# Fitting a helical minibinder to a bacterial activator domain

The site on this target, a bacterial transcriptional activator domain-containing protein, poses a problem of mixed chemistry. Its helices display aliphatic side chains and a tryptophan among threonines and charged residues, so a binder has to cover greasy surface without stranding polar groups away from water. No binding was measured here; both structures and outcomes are computed predictions.

Target sequence: MGLVRGTPFDGRTLPWADPVTQDILSRITDTAHTLARWHTDGPAPDLDAARHTIQQALDIEESSEVLYRDLLHIEWAAGNQAAIRKTIARLQQMARTYEITLDSLTEDTISLVLSGRPTPTVSITTT

Starting 63-residue minibinder: SDNDDSSERRRELRKQIKEALKPLFENFKSFRRNEDENSEARRIKYNELAEKLDELLAALRSL

Modelled complex:
Amino acid sequence: MGLVRGTPFDGRTLPWADPVTQDILSRITDTAHTLARWHTDGPAPDLDAARHTIQQALDIEESSEVLYRDLLHIEWAAGNQAAIRKTIARLQQMARTYEITLDSLTEDTISLVLSGRPTPTVSITTT
Amino acid sequence: SDNDDSSERRRELRKQIKEALKPLFENFKSFRRNEDENSEARRIKYNELAEKLDELLAALRSL
């Protein structure tokens, strides 16, 4: 009832999207990315837990290129070429749906995972 | 294979974090479905979600 604070145009130039939904989506993305990294850090990584975390977050934040890059790195580390191709197809369909030109980082990630050789010196949570 | 208490603690912690995260994602799905709710109801739901996500992220960083 006294909802006058937190106008979406307090120095921003972004259009009028629902700012509270966008803020929660940003927090979910940060949490999922951090948790996936935690699952994959150290000498005994858990790629299944990392994948599950990222996929749950992608069901919520459907257009996050960060989370798609995370998922591609996870499947690449797992050597799962079928999952890589399915993820790329899903990502390209998402880009068509939202009329997005994919970030150059995302295109570089796609090229890398299609090369067929995960690098042992790259963390699978590196984006 | 045998045990160390720290290996068991990490497995249990993964389980606890998964159980904490699942209802937060379900609550957000409900929050998004009900975007026609009045502004006060949406603010209450926002505050709950943001607080819980911040708490979870802080817990992850304390590991």

The binder lays two helices against the site. Each round mutates the template, the best design so far, and mutations carry forward only when the variant improves on it.

## The helix 1 face and its flanks

Round 1, Phe28Gln with Leu63Ile, amounts to a large predicted setback. In the template, binder Phe28 nestles among target Thr21, Ile24, Leu25, Ile28 and Ile60, while binder Leu63 rests on target Trp38. The variant cannot be placed reliably. I suspect the polar amide in that greasy hollow, though the mutations are not separated.

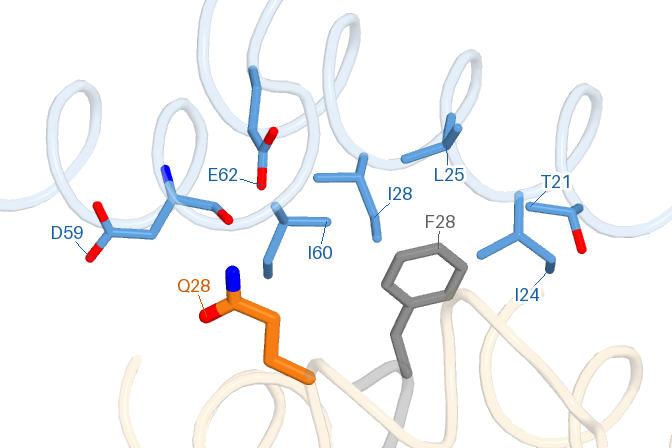
Phe28Gln overlaid on the template's pose, old side chain gray and new orange, with target Thr21, Ile24, Leu25, Ile28 and Ile60 in blue. In every panel, a dashed line is a polar contact in that particular model; some don't hold up in repeat predictions, and the text doesn't count them.

Relative to the template, round 2's Phe25Asp and Arg42Lys greatly weaken the predicted association. Binder Phe25 normally covers target Ile28, Gln56, Ala57 and Ile60, and binder Arg42 makes a salt bridge to target Asp18 and a hydrogen bond to target Thr21. No trustworthy pose emerges; either a carboxylate against hydrocarbon or the missing guanidinium could be responsible.

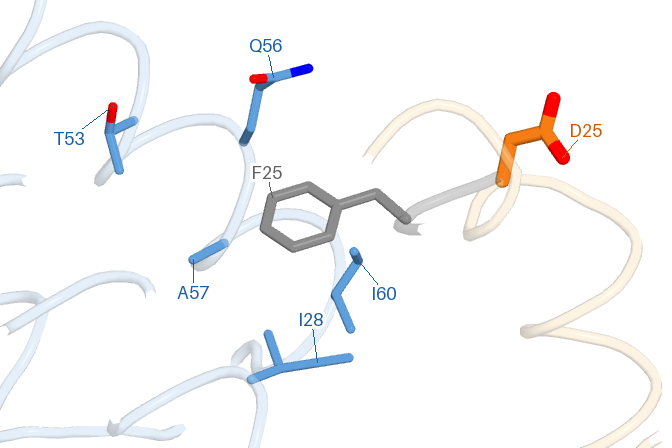
Phe25Asp overlaid on the template's pose, near target Ile28, Gln56, Ala57 and Ile60.

The way I see it, round 3's Leu21Phe with Phe28Trp is a loss for predicted binding. Binder Leu21 only grazes target Thr31, Leu35 and Thr53, whereas binder Phe28 is already well surrounded. Both side chains grow, but the variant's placement is too uncertain to diagnose crowding.

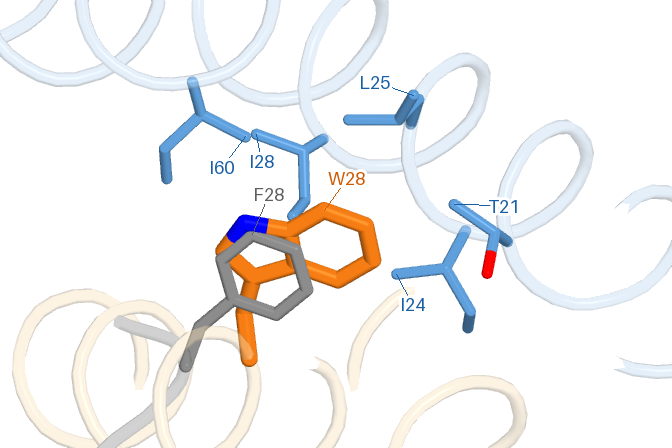
Phe28Trp among target Thr21, Ile24, Leu25, Ile28 and Ile60.

In round 4, Leu21Phe alone is modelled as a weaker binder than the template. The leucine's loose fit might suggest room for a ring, yet this variant docks without confidence, leaving no contacts to explain the loss.

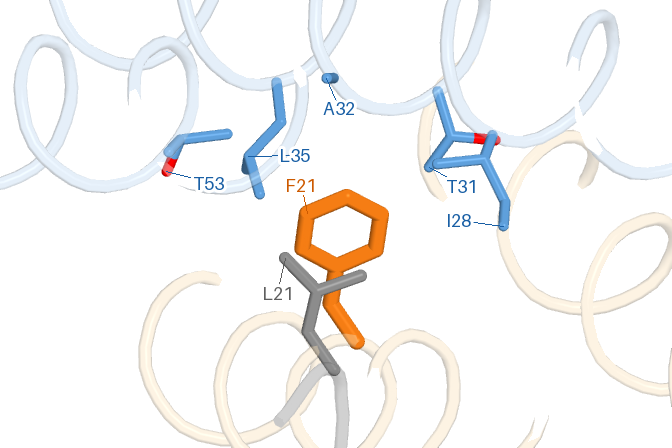
Leu21Phe near target Thr31, Ala32, Leu35 and Thr53.

Round 5 combines Arg10Gln, Arg32Gln and Leu57Val, and its estimated affinity is lower than the template's. Binder Arg10 and Arg32 originally hydrogen-bond to the backbone of target Trp38 and Ile60, respectively, and binder Leu57 touches target Thr34. The shorter replacements may not reach, although there is no dependable pose to check.

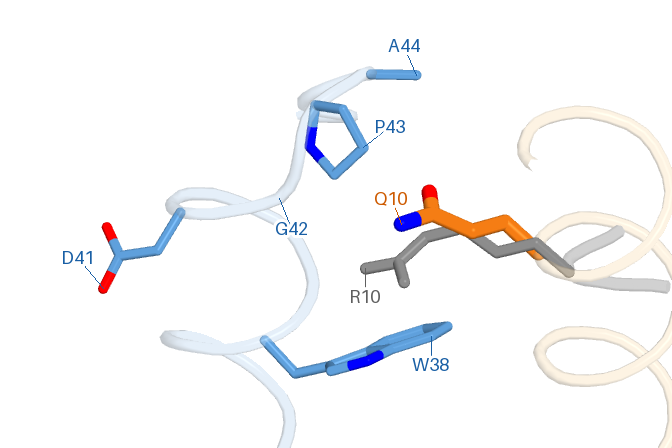
Arg10Gln near target Trp38 and Asp41.

For round 6, Ala50Leu, the predicted outcome is a loss of affinity. Binder Ala50, on helix 2, sits against target Arg27. Leucine may fit poorly with the helix as it lies here, but the variant's position is unresolved.

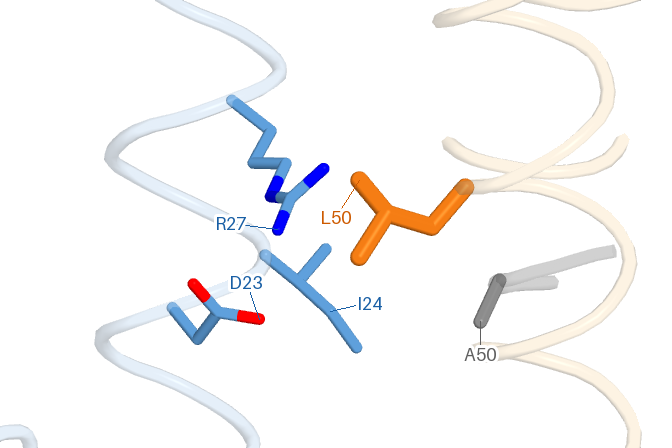
Ala50Leu beside target Asp23, Ile24 and Arg27.

Round 7 brings Glu8Arg, Arg10Lys and Phe25Leu, in sum a predicted setback. Binder Glu8 has no steady partner, while the other mutations alter side chains lying on target Trp38 and the patch around target Ile60. Without a credible pose, I cannot apportion the blame.

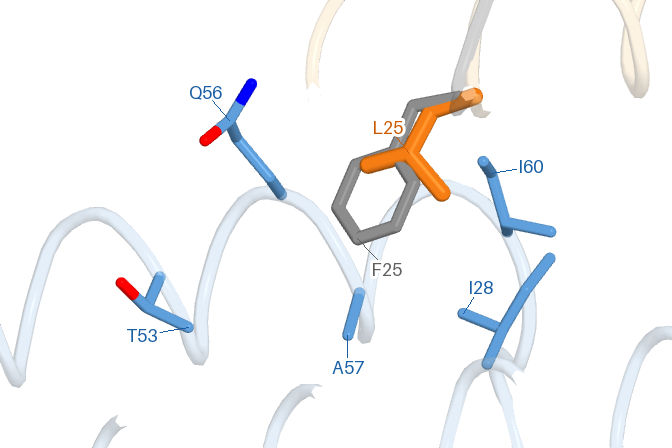
Phe25Leu facing target Ile28, Gln56, Ala57 and Ile60.

Compared with the template, Arg42Tyr in round 8 sharply weakens the modelled association. Tyrosine cannot reproduce the arginine's salt bridge to target Asp18, and no convincing pose is found. I infer that this polar anchor matters to the starting arrangement.

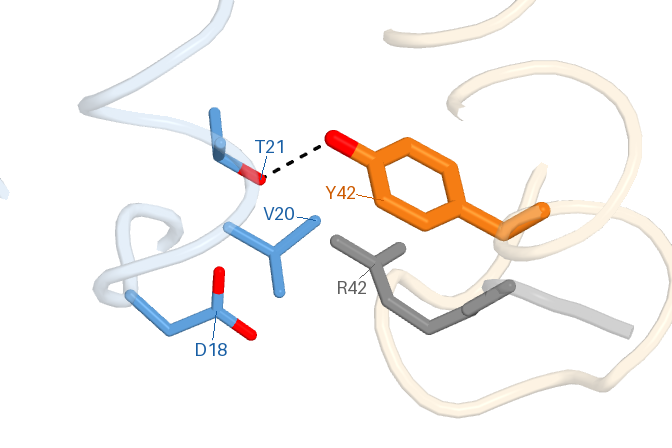
Arg42Tyr near target Asp18, Val20 and Thr21.

I read round 9, Ile17Tyr with Phe25Leu, as a large gain for predicted binding. Where binder Ile17 touches target Leu35 and Trp38, the tyrosine concentrates on the tryptophan. Binder Leu25 keeps target Ile28, Gln56 and Ile60 but gives up Ala57. Elsewhere, binder Leu21 reaches target Ala32, and binder Arg14 loses its hydrogen bond to target His39. Aromatic packing on the tryptophan is an attractive explanation, though neither mutation is tested alone. Both enter the template.

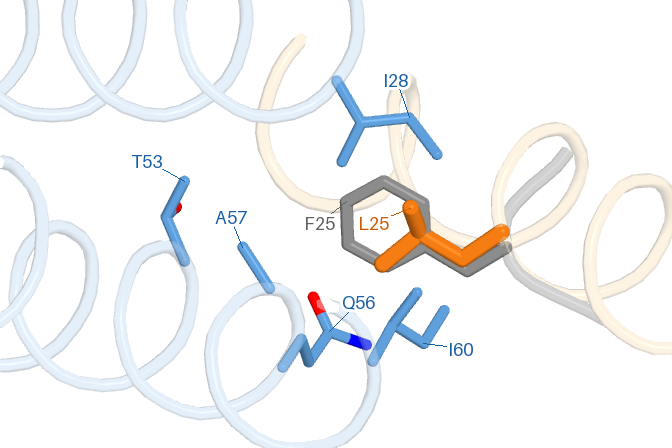
Phe25Leu beside target Ile28, Gln56 and Ile60.

Round 10's variant, with Leu21Phe, Arg61Lys and Leu63Phe, is predicted to be a far weaker binder. Binder Phe21 extends from target Ala32 to Thr31, Leu35 and Thr53. Binder Lys61 loses the arginine's glancing touch on target Thr34, and binder Phe63 stays on target Trp38. These contacts do not explain so large a drop.

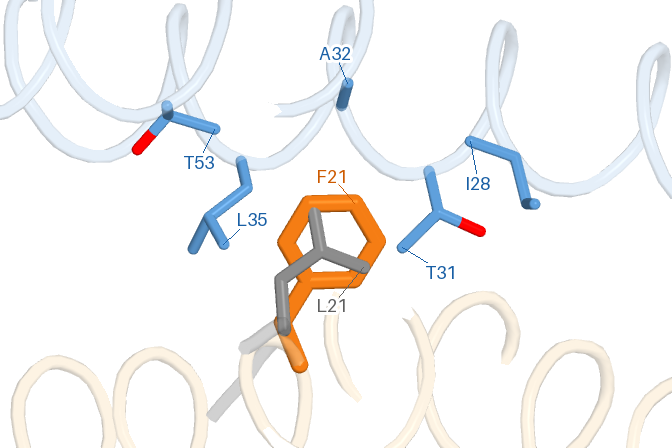
Leu21Phe among target Thr31, Ala32, Leu35 and Thr53.

## Along helix 2

With Ala50Ile, Leu57Arg and Leu60Trp, round 11 has a higher estimated affinity than the template. Binder Ile50 remains on target Arg27. Binder Arg57 keeps target Thr34 and adds Trp38, despite approaching the like charge of target Arg27. Binder Trp60 lies on target Trp38 and Asp41, in place of the leucine's Thr34 and Leu35.

The whole pose shifts. Binder Arg10 gains a salt bridge to target Asp41, binder Arg14 a hydrogen bond to the backbone of target Trp38, and binder Tyr17 a contact with target Thr31. In exchange, binder Leu21, Arg42 and Tyr46 release target Ala32, Asp18 and Val20, respectively. Enclosing the target tryptophan plausibly outweighs those losses, and all three mutations carry forward.

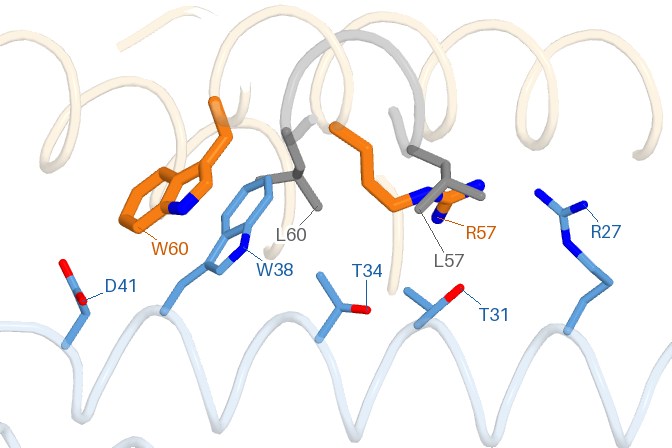
Leu57Arg and Leu60Trp, with the old binder overlaid on the new pose, near target Arg27, Thr34, Trp38 and Asp41.

The prediction for round 12, Tyr46Met, is a loss of affinity. Methionine still touches target Ile24, but binder Phe31 leaves target Thr21 and Ile24, and binder Arg10 loses its salt bridge. New contacts from binder Arg32 to the backbone of target Ile60 and from binder Arg43 to target Val20 apparently do not compensate. The tyrosine ring may brace its surroundings.

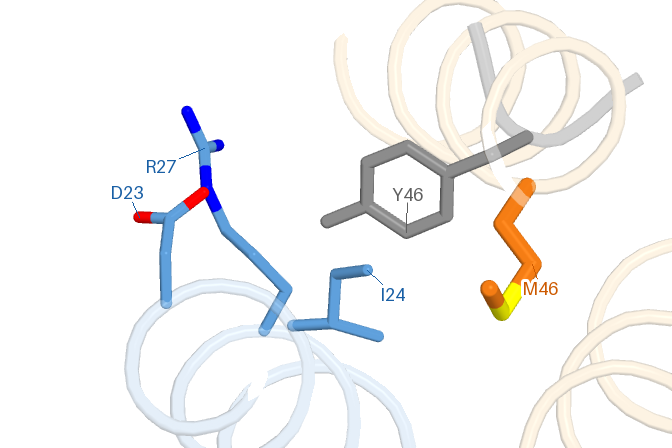
Tyr46Met beside target Asp23, Ile24 and Arg27.

## The central pocket and the periphery

Round 13 returns to Leu21Phe alone, and the verdict is a predicted improvement. Leucine touches only target Thr31 in this template, whereas the ring spans target Thr31, Ala32, Leu35 and Thr53. Binder Arg57 also no longer sits close to target Arg27. Since the same mutation hurts in round 4, the intervening mutations and shifted pose probably let the ring fit. Phe21 joins the template.

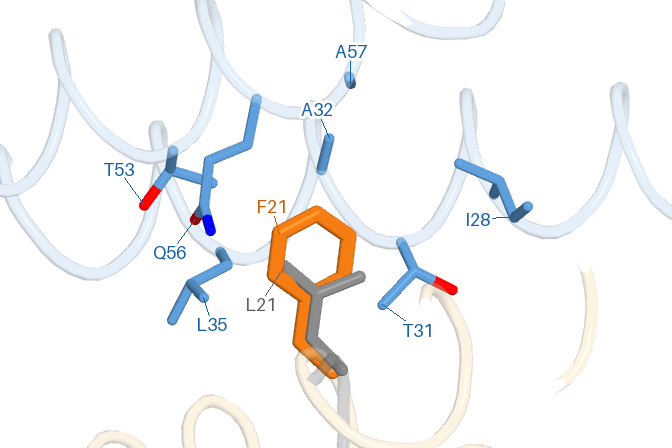
Leu21Phe with target Thr31, Ala32, Leu35 and Thr53 around it.

Against the template, Arg10Glu and Phe21Tyr in round 14 severely weaken the computed association. The first puts a negative charge where the binder pairs with target Asp41; the second brings a hydroxyl to a largely nonpolar pocket. Either could be costly, and the variant has no reliable pose.

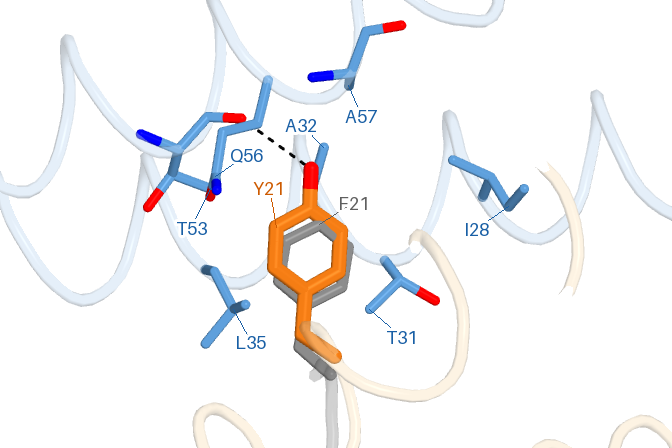
Phe21Tyr near target Thr31, Ala32, Leu35 and Thr53.

To my eye, round 15's Lys29Arg, Ser30Ala and Lys45Ala are a non-event for predicted binding. Binder Arg29 leans on target Ile60 just as lysine does, and the other positions have no steady target contact before or after. The template stands.

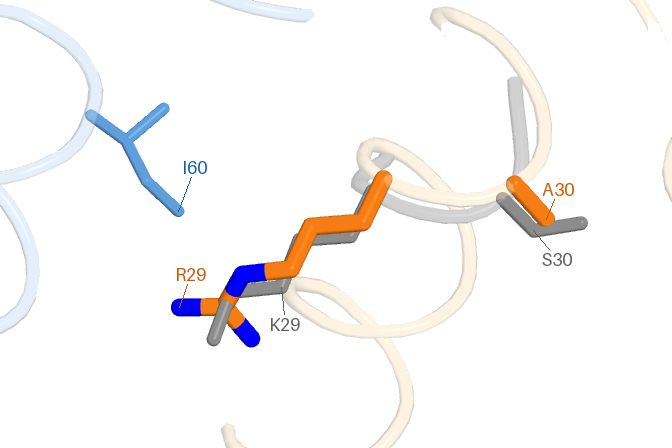
Lys29Arg and Ser30Ala near target Ile60.

In round 16, Leu25Arg with Arg32Lys is predicted to bind about as well as the template, and is not kept. Binder Arg25 loses target Ile28 but holds Gln56 and Ile60, presumably through its aliphatic stem. Binder Lys32 escapes the like charge of target Arg12 and just brushes target Thr21. Binder Tyr46 gains a hydrogen bond to target Asp23, while binder Arg57 again nears target Arg27. These changes may cancel.

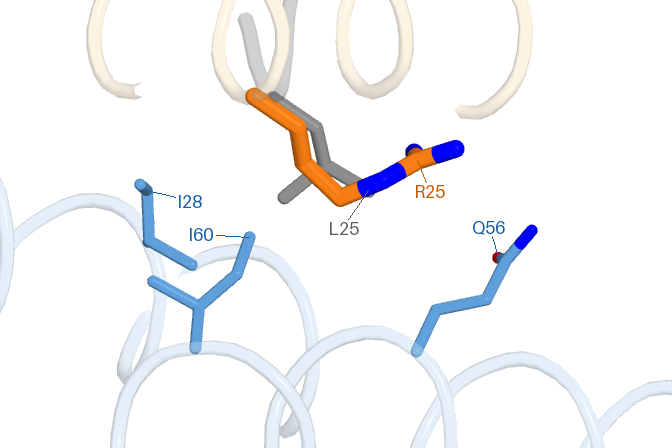
Leu25Arg beside target Ile28, Gln56 and Ile60.

Round 17, Asn3Ala with Asn47Arg, has an estimated affinity close to the template's. Neither binder position steadily engages the target in either form, and neither mutation is retained.

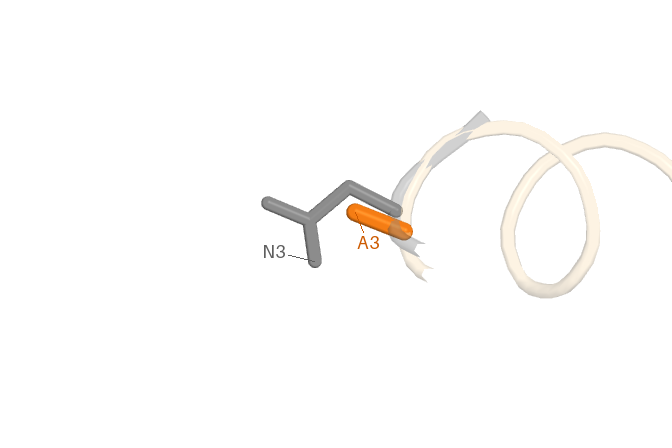
Asn3Ala, with no target residue near enough to draw.

For Leu24Glu and Arg42Met in round 18, the predicted outcome is a large loss of affinity. Binder Leu24 lies against target Ile28 and Thr31; glutamate keeps the former and hydrogen-bonds to the latter. Binder Arg42 by now only skims target Ile24, and methionine makes no steady contact. Binder Phe31 also loses target Thr21. I suspect the cost of burying a carboxylate, but cannot exclude a role for the arginine.

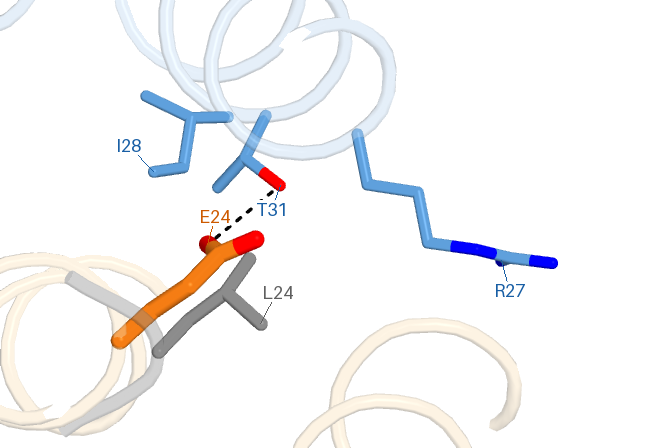
Leu24Glu near target Arg27, Ile28 and Thr31.

Round 19, Asn47Arg alone, comes out as a neutral change in the prediction. As in round 17, neither side chain finds a steady partner on the target, and the template is unchanged.

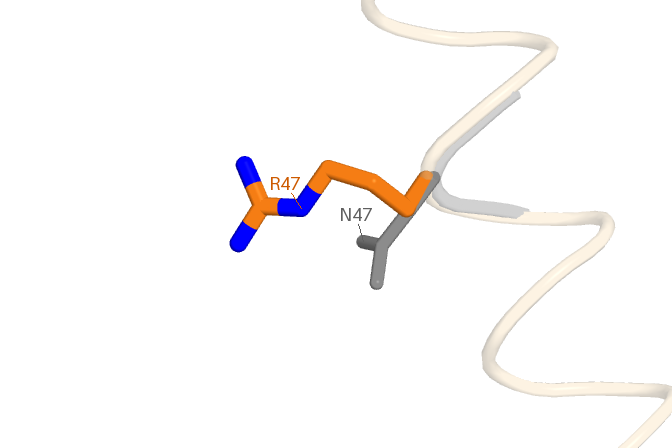
Asn47Arg, with no target residue within drawing range.

## The interface as a whole

The best design is the round 13 template, predicted to bind far better than the start, with a confidently modelled interface. It carries Ile17Tyr, Leu21Phe, Phe25Leu, Ala50Ile, Leu57Arg and Leu60Trp.

Final sequence: SDNDDSSERRRELRKQYKEAFKPLLENFKSFRRNEDENSEARRIKYNELIEKLDELRAAWRSL

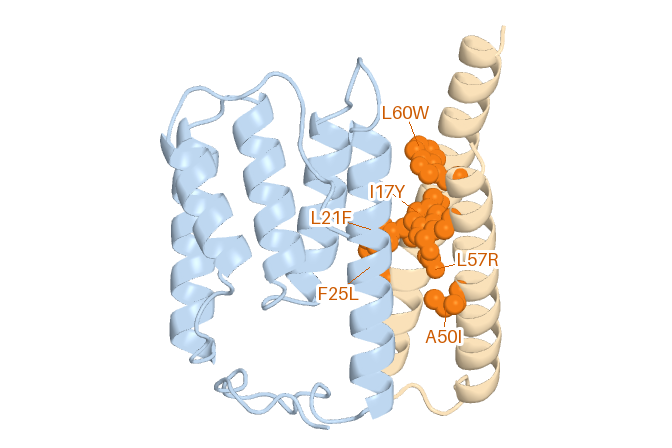
The final complex, with the target pale blue, the binder pale orange and side chains that differ from the start as orange spheres.

The predictions favor a hydrophobic stripe on binder helix 1: Phe21 in the pocket by target Ala32 and Leu35, Leu24 on target Ile28, and Phe28 and Phe31 over target Thr21 and Ile24. Binder position 25 accepts leucine, or arginine in the pairing tried. On helix 2, they favor binder Tyr46 over methionine against target Ile24, and accommodate binder Ile50 on target Arg27.

Around target Trp38, they favor aromatics and arginines: binder Arg14, Tyr17, Arg57 and Trp60. Salt bridges from binder Arg10 to target Asp41 and from binder Arg57 to target Asp30 flank that cluster.

They argue against acids at binder positions 10, 24 and 25, glutamine or tryptophan at 28 and tyrosine at 21, although each comes paired with another mutation. Replacing binder Arg42 also deserves caution, since every variant lacking it fares far worse. Added bulk depends on context: binder Phe21 improves predicted binding only after the surrounding interface has changed.